Designing a minibinder against a DUF3006 domain-containing protein

This site asks a binder to meet two kinds of chemistry side by side. The target, a DUF3006 domain-containing protein from a Clostridiales bacterium, presents strands bearing nonpolar side chains, with lysine, asparagine and arginine close by. Burying nonpolar surface is generally favorable, but a polar group that gives up its water needs a partner in return.

Target sequence: MIDRFLSYSLRWACPIKLVYLQDGQMKTGNITVVSLGEDSFEYTTARKKTPQTMQVADVLAASYARGDDGDTLKKERQAQEKETDEG

Starting binder, 93 residues: NSLKEKVEKVSKEVEEIMKKYAFLETAKLLKELFIKKGFEFLSSKEEKDDDGDLVVTLTFRGNNEEFSIMLVEEMPDTVLISGGKLPARFVAQ

Predicted complex (target, then binder):
């Protein structure tokens, strides 16, 4: 489940909402994945453009960011926007 | 006996509450549930995440260990537990 959100963020270069462990504390934040490995991934945030690394095991939960309707609807919306712009 | 075992025994009741109630009512009922089960309530924190959605963190003590329960409005099927020697995470469906 979490892997799908990490891959989604990488594919669309868009933020996802994470809950993760940092220094023994649960934290939440929106991040954008820029590379994805087996055990870790690199990400950026709105505050830090320089990629940071997080262990996949430290991610407790993931979801779409506010207003993000997922992969299928993004593809449909892109197609609709092109059609509208032409018409 | 252990903190993990005590918290795990509550998990079914947590799942039932999450299925029935909206976010803030769930947070209130989980607080009351853990107090009823003998855990010491330490604090409640409501804050907004990067998207402006609600995050509630409840902190308790059991077996002389502090632990926290986090609920995120945009993740209504999930209650996250961390602290002490607990492995993180409940997931309710």
């Amino acid at each position: 489940m979490i892997d799908r959100f990490l891959s989604y963020s990488l594919r669309w270069a868009c933020p996802i909402k994470l809950v993760y462990l940092q220094d023994g504390q649960m934290k939440t934040g929106n991040i954008t994945v820029v590379s994805l490995g087996e055990d870790s991934f690199e990400y950026t945030t709105a505050r830090k453009k320089t990629p940071q690394t997080m262990q996949v095991a430290d991610v407790l939960a993931a979801s779409y960011a506010r207003g993000d309707d997922g992969d299928t609807l993004k593809k449909e919306r892109q197609a609709q926007e092109k059609e509208t712009d032409e018409g | 006996n252990s903190l993990k075992e005590k918290v795990e025994k509550v998990s079914k009741e947590v799942e039932e509450i999450m299925k029935k109630y909206a976010f803030l009512e769930t947070a209130k009922l989980l607080k009351e549930l853990f107090i009823k089960k003998g855990f010491e309530f330490l604090s409640s924190k409501e804050e907004k995440d990067d998207d402006g959605d609600l995050v509630v963190t409840l902190t308790f003590r059991g077996n002389n260990e502090e632990f926290s329960i986090m609920l995120v409005e945009e993740m209504p099927d999930t209650v996250l537990i961390s602290g002490g020697k607990l492995p993180a995470r409940f997931v309710a469906q």

At the start, the binder's Asp49, Asp50, Asp51 and Asp53 face the target's Lys17, Asn30 and Arg66. Binder Met70, Met75 and Leu80 between them cover target Val19, Met26 and the stretch from Leu60 to Ser63.

All structures here are computed models of the complex, and the binding outcomes are predictions drawn from them, not measurements. Every substitution is in the binder, and each trial is built on and compared with the running best, initially the starting design.

1. All told, the Asp51Asn and Met75Ala variant is predicted to bind the target far more weakly. Binder Asp51, in a loop, forms a salt bridge with target Lys17 and hydrogen bonds with Asn30 and Arg66. Binder Met75, in another loop, lies against target Lys17, Val19, Ala61, Ala62 and Ser63. The variant cannot be placed reliably, plausibly because asparagine removes the charge and alanine most of the packing surface. The starting design stays.

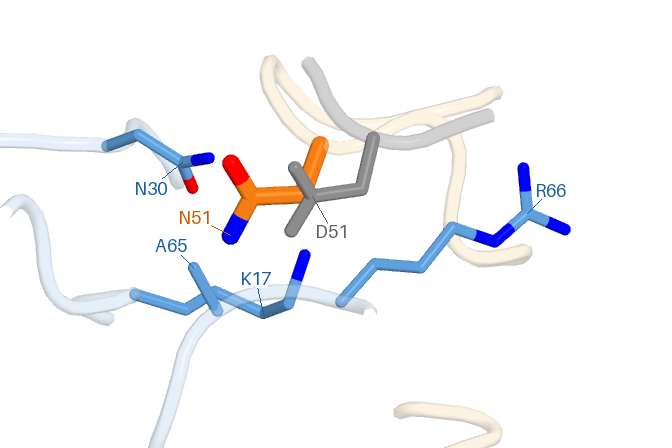
Asp51Asn, with the variant laid onto the earlier design's pose, showing the old side chain in gray, the new in orange, and target Lys17, Asn30, Ala65 and Arg66 in blue. Dashes in these pictures mark polar contacts in a single prediction; the text goes by what most predictions agree on, which may be fewer bonds.

2. Should Asp51Trp and Met75Ile be adopted, the target is expected to be held far more weakly. Again no trustworthy arrangement emerges. Tryptophan cannot form the salt bridge to target Lys17, and isoleucine, though nonpolar, branches near the backbone and may lack methionine's reach. Either could be responsible.

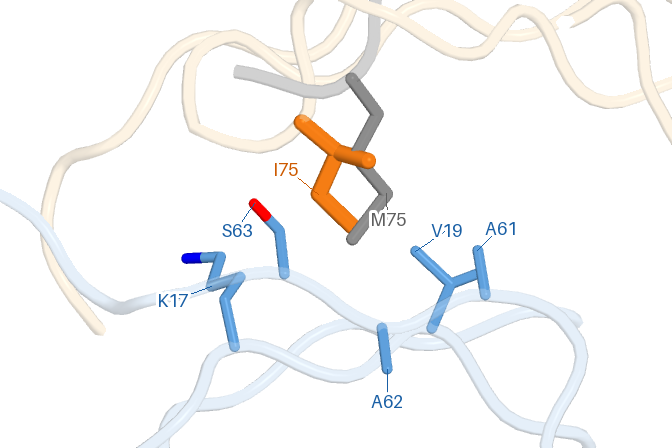
Met75Ile beside target Lys17, Val19, Ala61, Ala62 and Ser63.

3. The combination of Asp49Lys, Gly52Gln and Arg89Phe is likely a setback. Binder Asp49, on the first strand, pairs with target Lys17, while the other replaced residues only graze the target. The variant's placement is uncertain, but turning a salt bridge into a meeting of positive charges is a reasonable suspect.

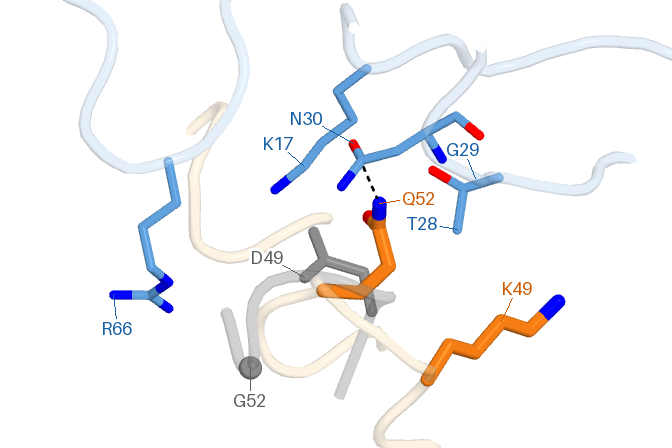
Asp49Lys and Gly52Gln near target Lys17, Thr28, Asn30 and Arg66.

4. Taken together, Ala22Gly, Ser82Ala and Pro87Val give stronger predicted binding. Binder position 82, on the fourth strand, rests against target Met26 before and after, and alanine may suit that nonpolar neighbor better than serine does. The new Val87 brushes target Leu21 and Leu60, binder Val55 gains contact with target Thr28, and binder position 22 has no lasting contact in either form. The credit cannot be divided, and all three enter the running best.

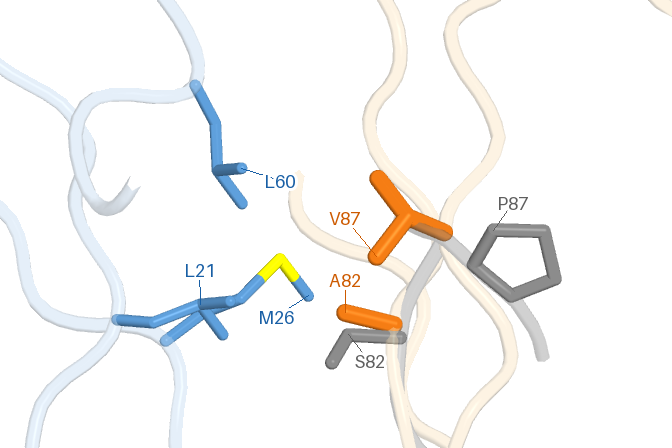
Ser82Ala and Pro87Val with target Leu21, Met26 and Leu60.

5. Should Asp49Gln, Asp51Tyr and Ile81Phe be adopted, the predicted hold on the target weakens. Both replaced aspartates lose their salt bridges to target Lys17, and the tyrosine merely leans on target Asn30, without the former hydrogen bonds. Binder Phe81 gains packing with target Leu21 and Met26, and binder Glu74 pairs with target Arg66, but these gains apparently do not cover the polar losses.

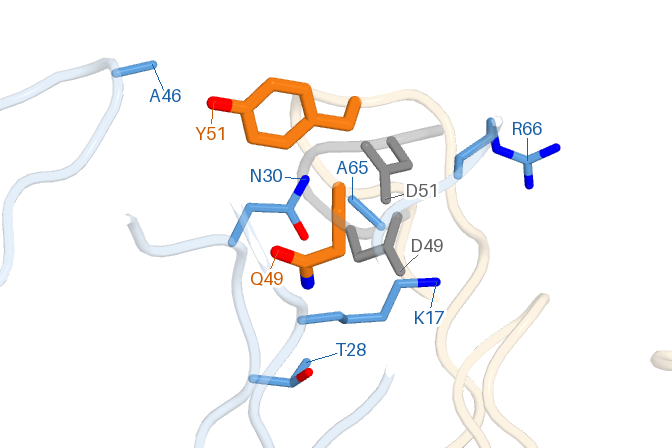
Asp51Tyr and Asp49Gln with target Lys17, Thr28, Asn30 and Arg66.

6. Asp51Glu with Met75Glu is likely a step backward. Binder Glu51 keeps the charge, yet loses the salt bridge and hydrogen bonds and only rests on target Asn30, suggesting that length matters too. Binder Glu75 leaves methionine's largely nonpolar patch, where a carboxylate would be costly to bury. The whole binder shifts, so either substitution may have disturbed the other's contacts.

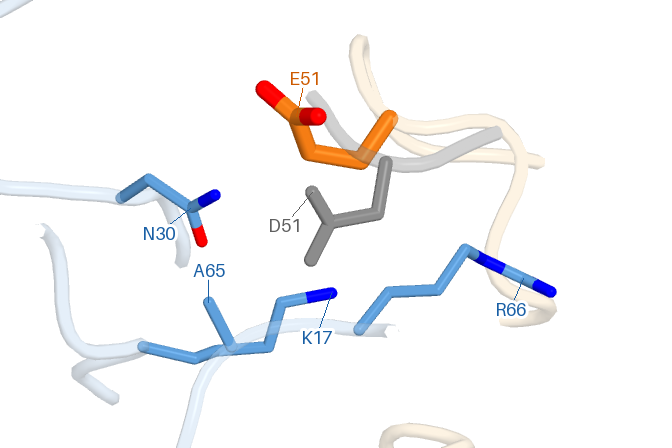
Asp51Glu among target Lys17, Asn30, Ala65 and Arg66.

7. Overall, the Gly52Tyr, Val55Ile and Leu80Tyr variant is computed to bind much more weakly. Binder Leu80, on the fourth strand, covers target Val19, Leu60 and Ala61. Tyrosine there loses Leu60, and binder Met75 loses target Ala61, perhaps because a hydroxyl fits poorly on this nonpolar surface. Binder Ile55 keeps target Thr28, while binder Tyr52 finds no stable partner and sacrifices glycine's backbone freedom.

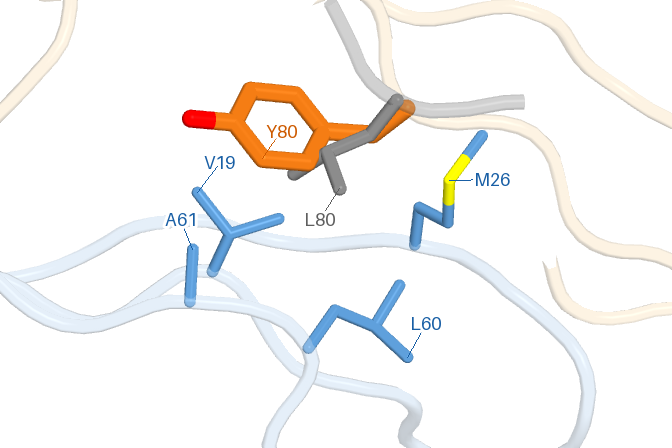
Leu80Tyr with target Val19, Met26, Leu60 and Ala61.

8. With Glu74Trp, Met75Glu and Ala82Ile in place, the target is expected to be held much more loosely. Binder Trp74 still meets target Lys17, and binder Ile82 still meets target Met26. Glutamate, however, reduces methionine's broad footprint to a glancing touch on target Ser63. That is the most visible loss, although the added bulk at the other positions may also cost something.

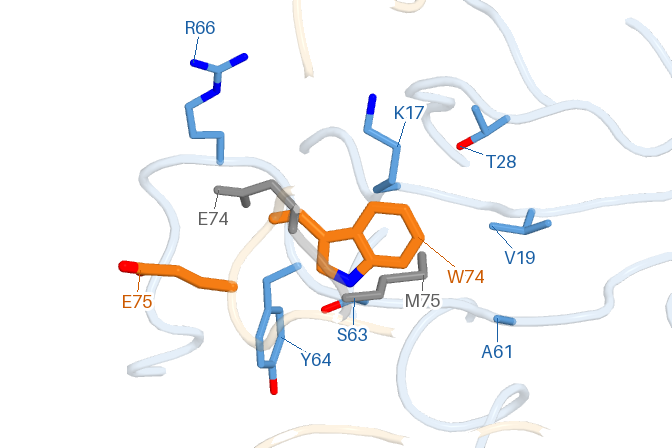
Glu74Trp and Met75Glu near target Lys17, Val19, Ala61, Ser63 and Arg66.

9. Glu74Arg with Leu80Phe is likely an improvement. Binder Glu74, in a loop, lies against target Lys17 and Arg66; arginine keeps the Lys17 contact and adds a hydrogen bond to the backbone of target Tyr64. Binder Phe80 retains target Val19, Leu60 and Ala61, and may cover them more fully than leucine, without tyrosine's hydroxyl. Neither substitution is tested alone, and both join the running best.

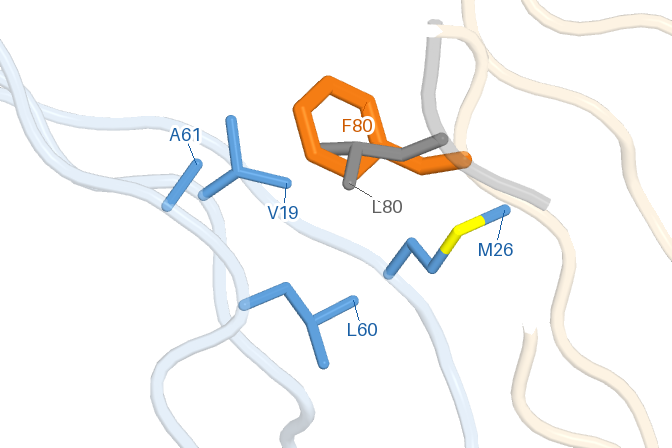
Leu80Phe with target Val19, Met26, Leu60 and Ala61.

10. All told, the Ser68Tyr, Met70Val and Ile81Tyr variant is predicted to bind more weakly. Binder Val70 keeps target Met26, and binder Tyr81 settles against target Leu21 and Met26, while the other tyrosine makes no lasting contact. Meanwhile binder Asp50 loses target Asn30, binder Phe80 loses target Val19, and binder Arg74 comes near the like charge of target Lys17. New local packing seems to come at the expense of fit elsewhere.

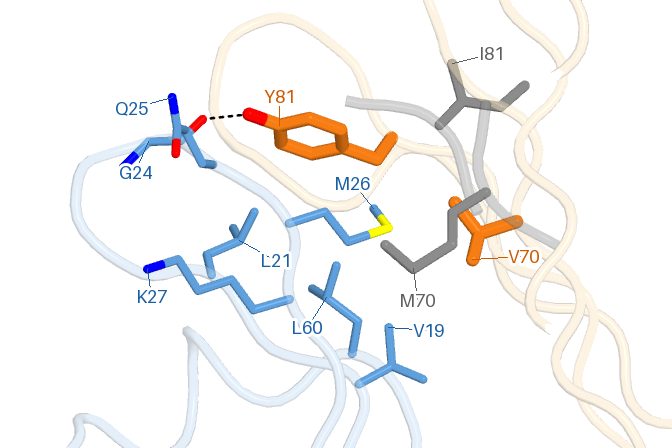
Ile81Tyr and Met70Val near target Val19, Leu21, Met26 and Leu60.

11. Should Asp50Leu, Ser68Gly and Arg74Met be adopted, the modeled hold on the target becomes far weaker. Binder positions 50 and 74 give up hydrogen bonds to the target backbone at Asn30 and Tyr64, respectively. The leucine instead touches target Arg47, the methionine lies along target Lys17 and Arg66, and the glycine remains marginal. Binder Asp51 also loses part of its grip on target Arg66. Packing appears a poor exchange for the aspartate loop's hydrogen bonds.

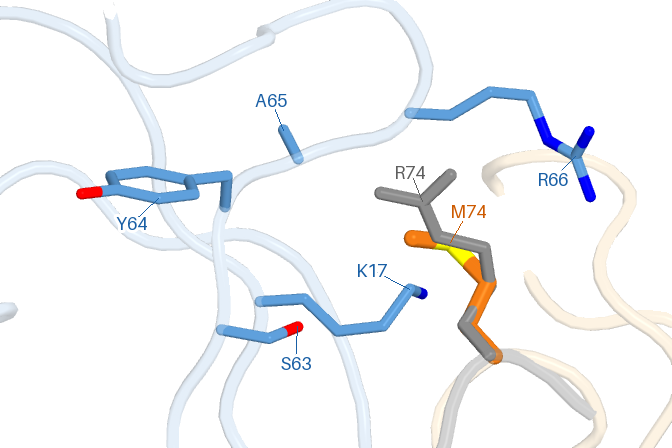
Arg74Met beside target Lys17, Ser63, Tyr64 and Arg66.

12. The set Asp51His, Phe80Trp and Arg89Lys is likely a major setback. No dependable complex emerges, so explanations are tentative. Histidine lacks the negative charge that pairs with target Lys17, and tryptophan may be too large for phenylalanine's place. Binder Arg89, on the fifth strand, hydrogen bonds to the backbone of target Leu60 in the running best, which lysine may not reproduce.

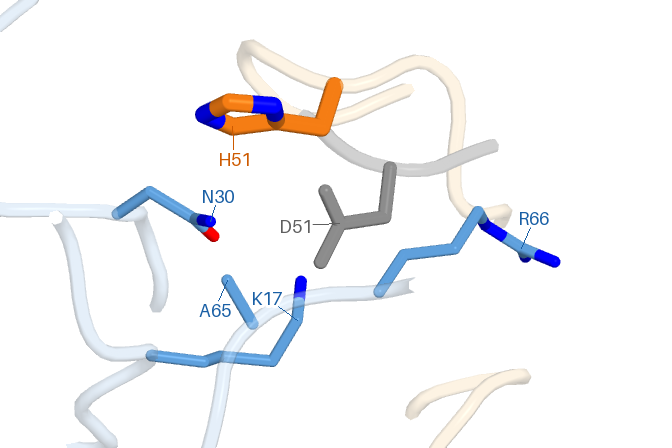
Asp51His among target Lys17, Asn30, Ala65 and Arg66.

13. On balance, the Arg74Pro, Phe80Met and Ala82Leu variant is computed to bind more weakly. Binder Pro74 trades the bond to target Tyr64 for one from its own backbone to target Ser63. Binder Leu82 keeps target Met26, but binder Met80 loses target Val19. The aspartate loop also rearranges its bonds, with binder Asp50 releasing target Asn30. Thinner nonpolar coverage and the altered loop could both contribute.

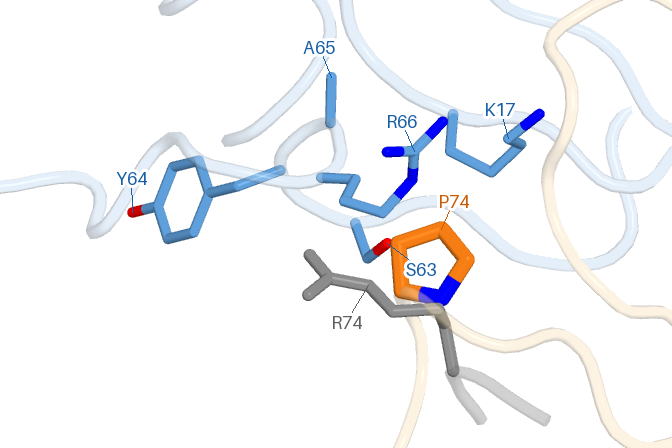
Arg74Pro beside target Lys17, Ser63, Tyr64 and Arg66.

14. If Asp50Leu, Met75Leu and Ala82Val are adopted, the target is expected to be held far more weakly. The variant has no reliable placement from which to read new contacts. A leucine side chain cannot replace binder Asp50's hydrogen bond to target Asn30, and branched residues may fit less well than flexible methionine and small alanine, despite being similarly nonpolar.

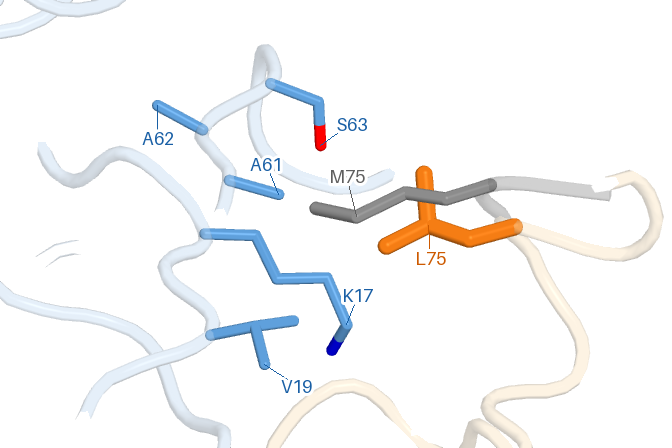
Met75Leu beside target Lys17, Val19, Ala61, Ala62 and Ser63.

15. Combining Asp50Tyr, Ile81Ala and Arg89Tyr is likely a large setback. Binder Tyr50 rests on target Ala46 instead of bonding to Asn30, and binder Tyr89 loses the bond to target Leu60. Binder position 81 only skims target Met26 either way. The lost hydrogen bonds to the target backbone probably outweigh a new salt bridge from binder Asp53 to target Lys17.

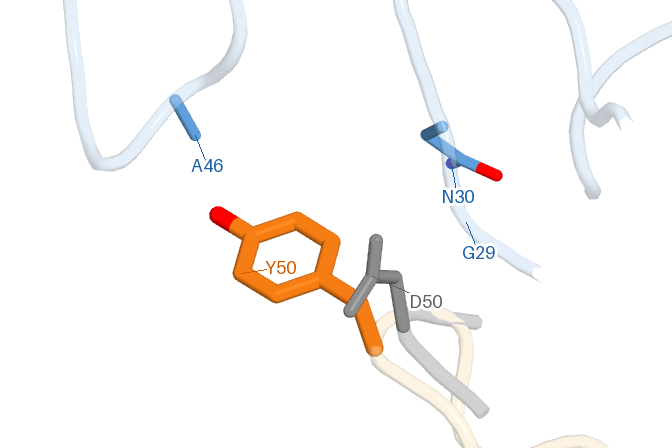
Asp50Tyr near target Gly29, Asn30 and Ala46.

16. All told, the Leu58Phe, Arg74Ala and Ala88Leu variant is predicted to bind more strongly. Binder Ala74 still touches target Lys17 but lacks the bond to target Tyr64, which therefore looks dispensable. Binder positions 58 and 88 have no persistent target contact before or after, so the contacts do not explain the gain. Removing a positive charge near target Lys17, or repacking the binder itself, might help. All three pass into the running best.

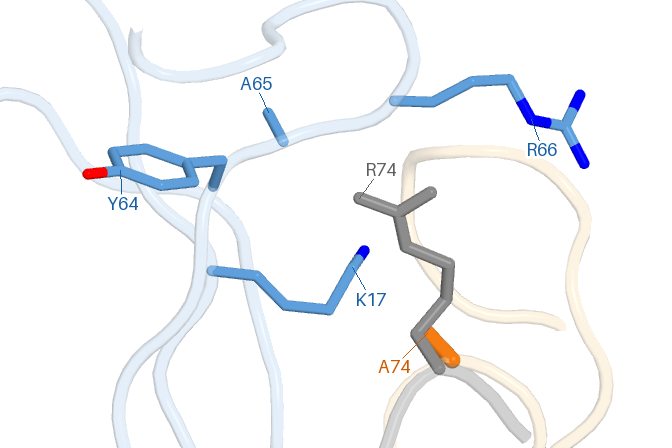
Arg74Ala beside target Lys17, Tyr64, Ala65 and Arg66.

17. Should Asp51Tyr, Met70Val and Ile81Gly be adopted, the predicted hold on the target is far weaker. The binder finds no convincing position. Tyrosine removes the carboxylate facing target Lys17 and Asn30, valine shortens the side chain against target Met26, and glycine may loosen the binder's fourth strand. The running best is unchanged.

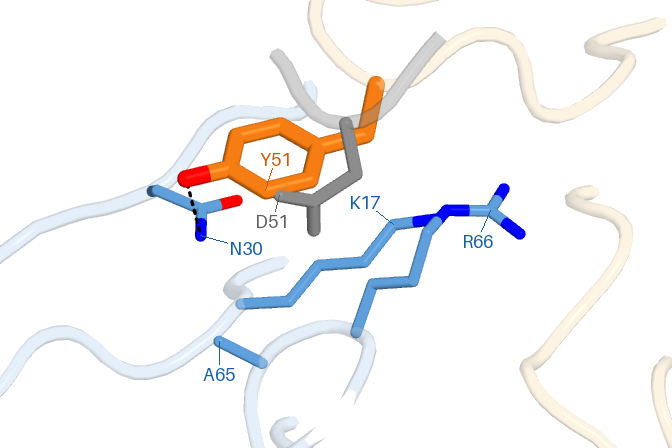
Asp51Tyr among target Lys17, Asn30, Ala65 and Arg66.

The overall best is the design from trial 16, which differs from the start by Ala22Gly, Leu58Phe, Glu74Ala, Leu80Phe, Ser82Ala, Pro87Val and Ala88Leu. Its interface is modeled with confidence, and its predicted binding is far better than that of the starting design.

Final sequence: NSLKEKVEKVSKEVEEIMKKYGFLETAKLLKELFIKKGFEFLSSKEEKDDDGDLVVTFTFRGNNEEFSIMLVEAMPDTVFIAGGKLVLRFVAQ

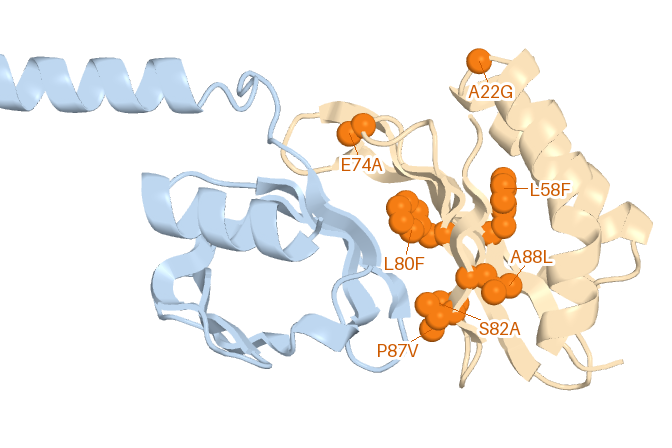
The whole final complex, with the target pale blue, the binder pale orange, and side chains that differ from the start as orange spheres.

What the target wants must be inferred from substitutions made in groups. On the polar side, the predictions favor short acidic side chains: binder Asp49 for target Lys17, binder Asp50 for target Asn30, and binder Asp51 linking target Lys17, Asn30 and Arg66. Every variant replacing one of these fares worse, even with asparagine or glutamate at position 51. Binder Asp53 pairs with target Arg66 but is never varied.

On the nonpolar side, the predictions favor unbranched methionine at binder position 75, spanning target Lys17, Val19, Ala61 and Ala62, and phenylalanine at binder position 80, over target Val19, Leu60 and Ala61. Binder Met70 and a small Ala82 cover target Met26, binder Arg89 bonds to the backbone of target Leu60, and alanine suffices at binder position 74. In the binder, the predictions argue against charge or branching at 75, tyrosine or tryptophan at 80, extra bulk at 81 or 82, and any new packing bought by disturbing the aspartate loop.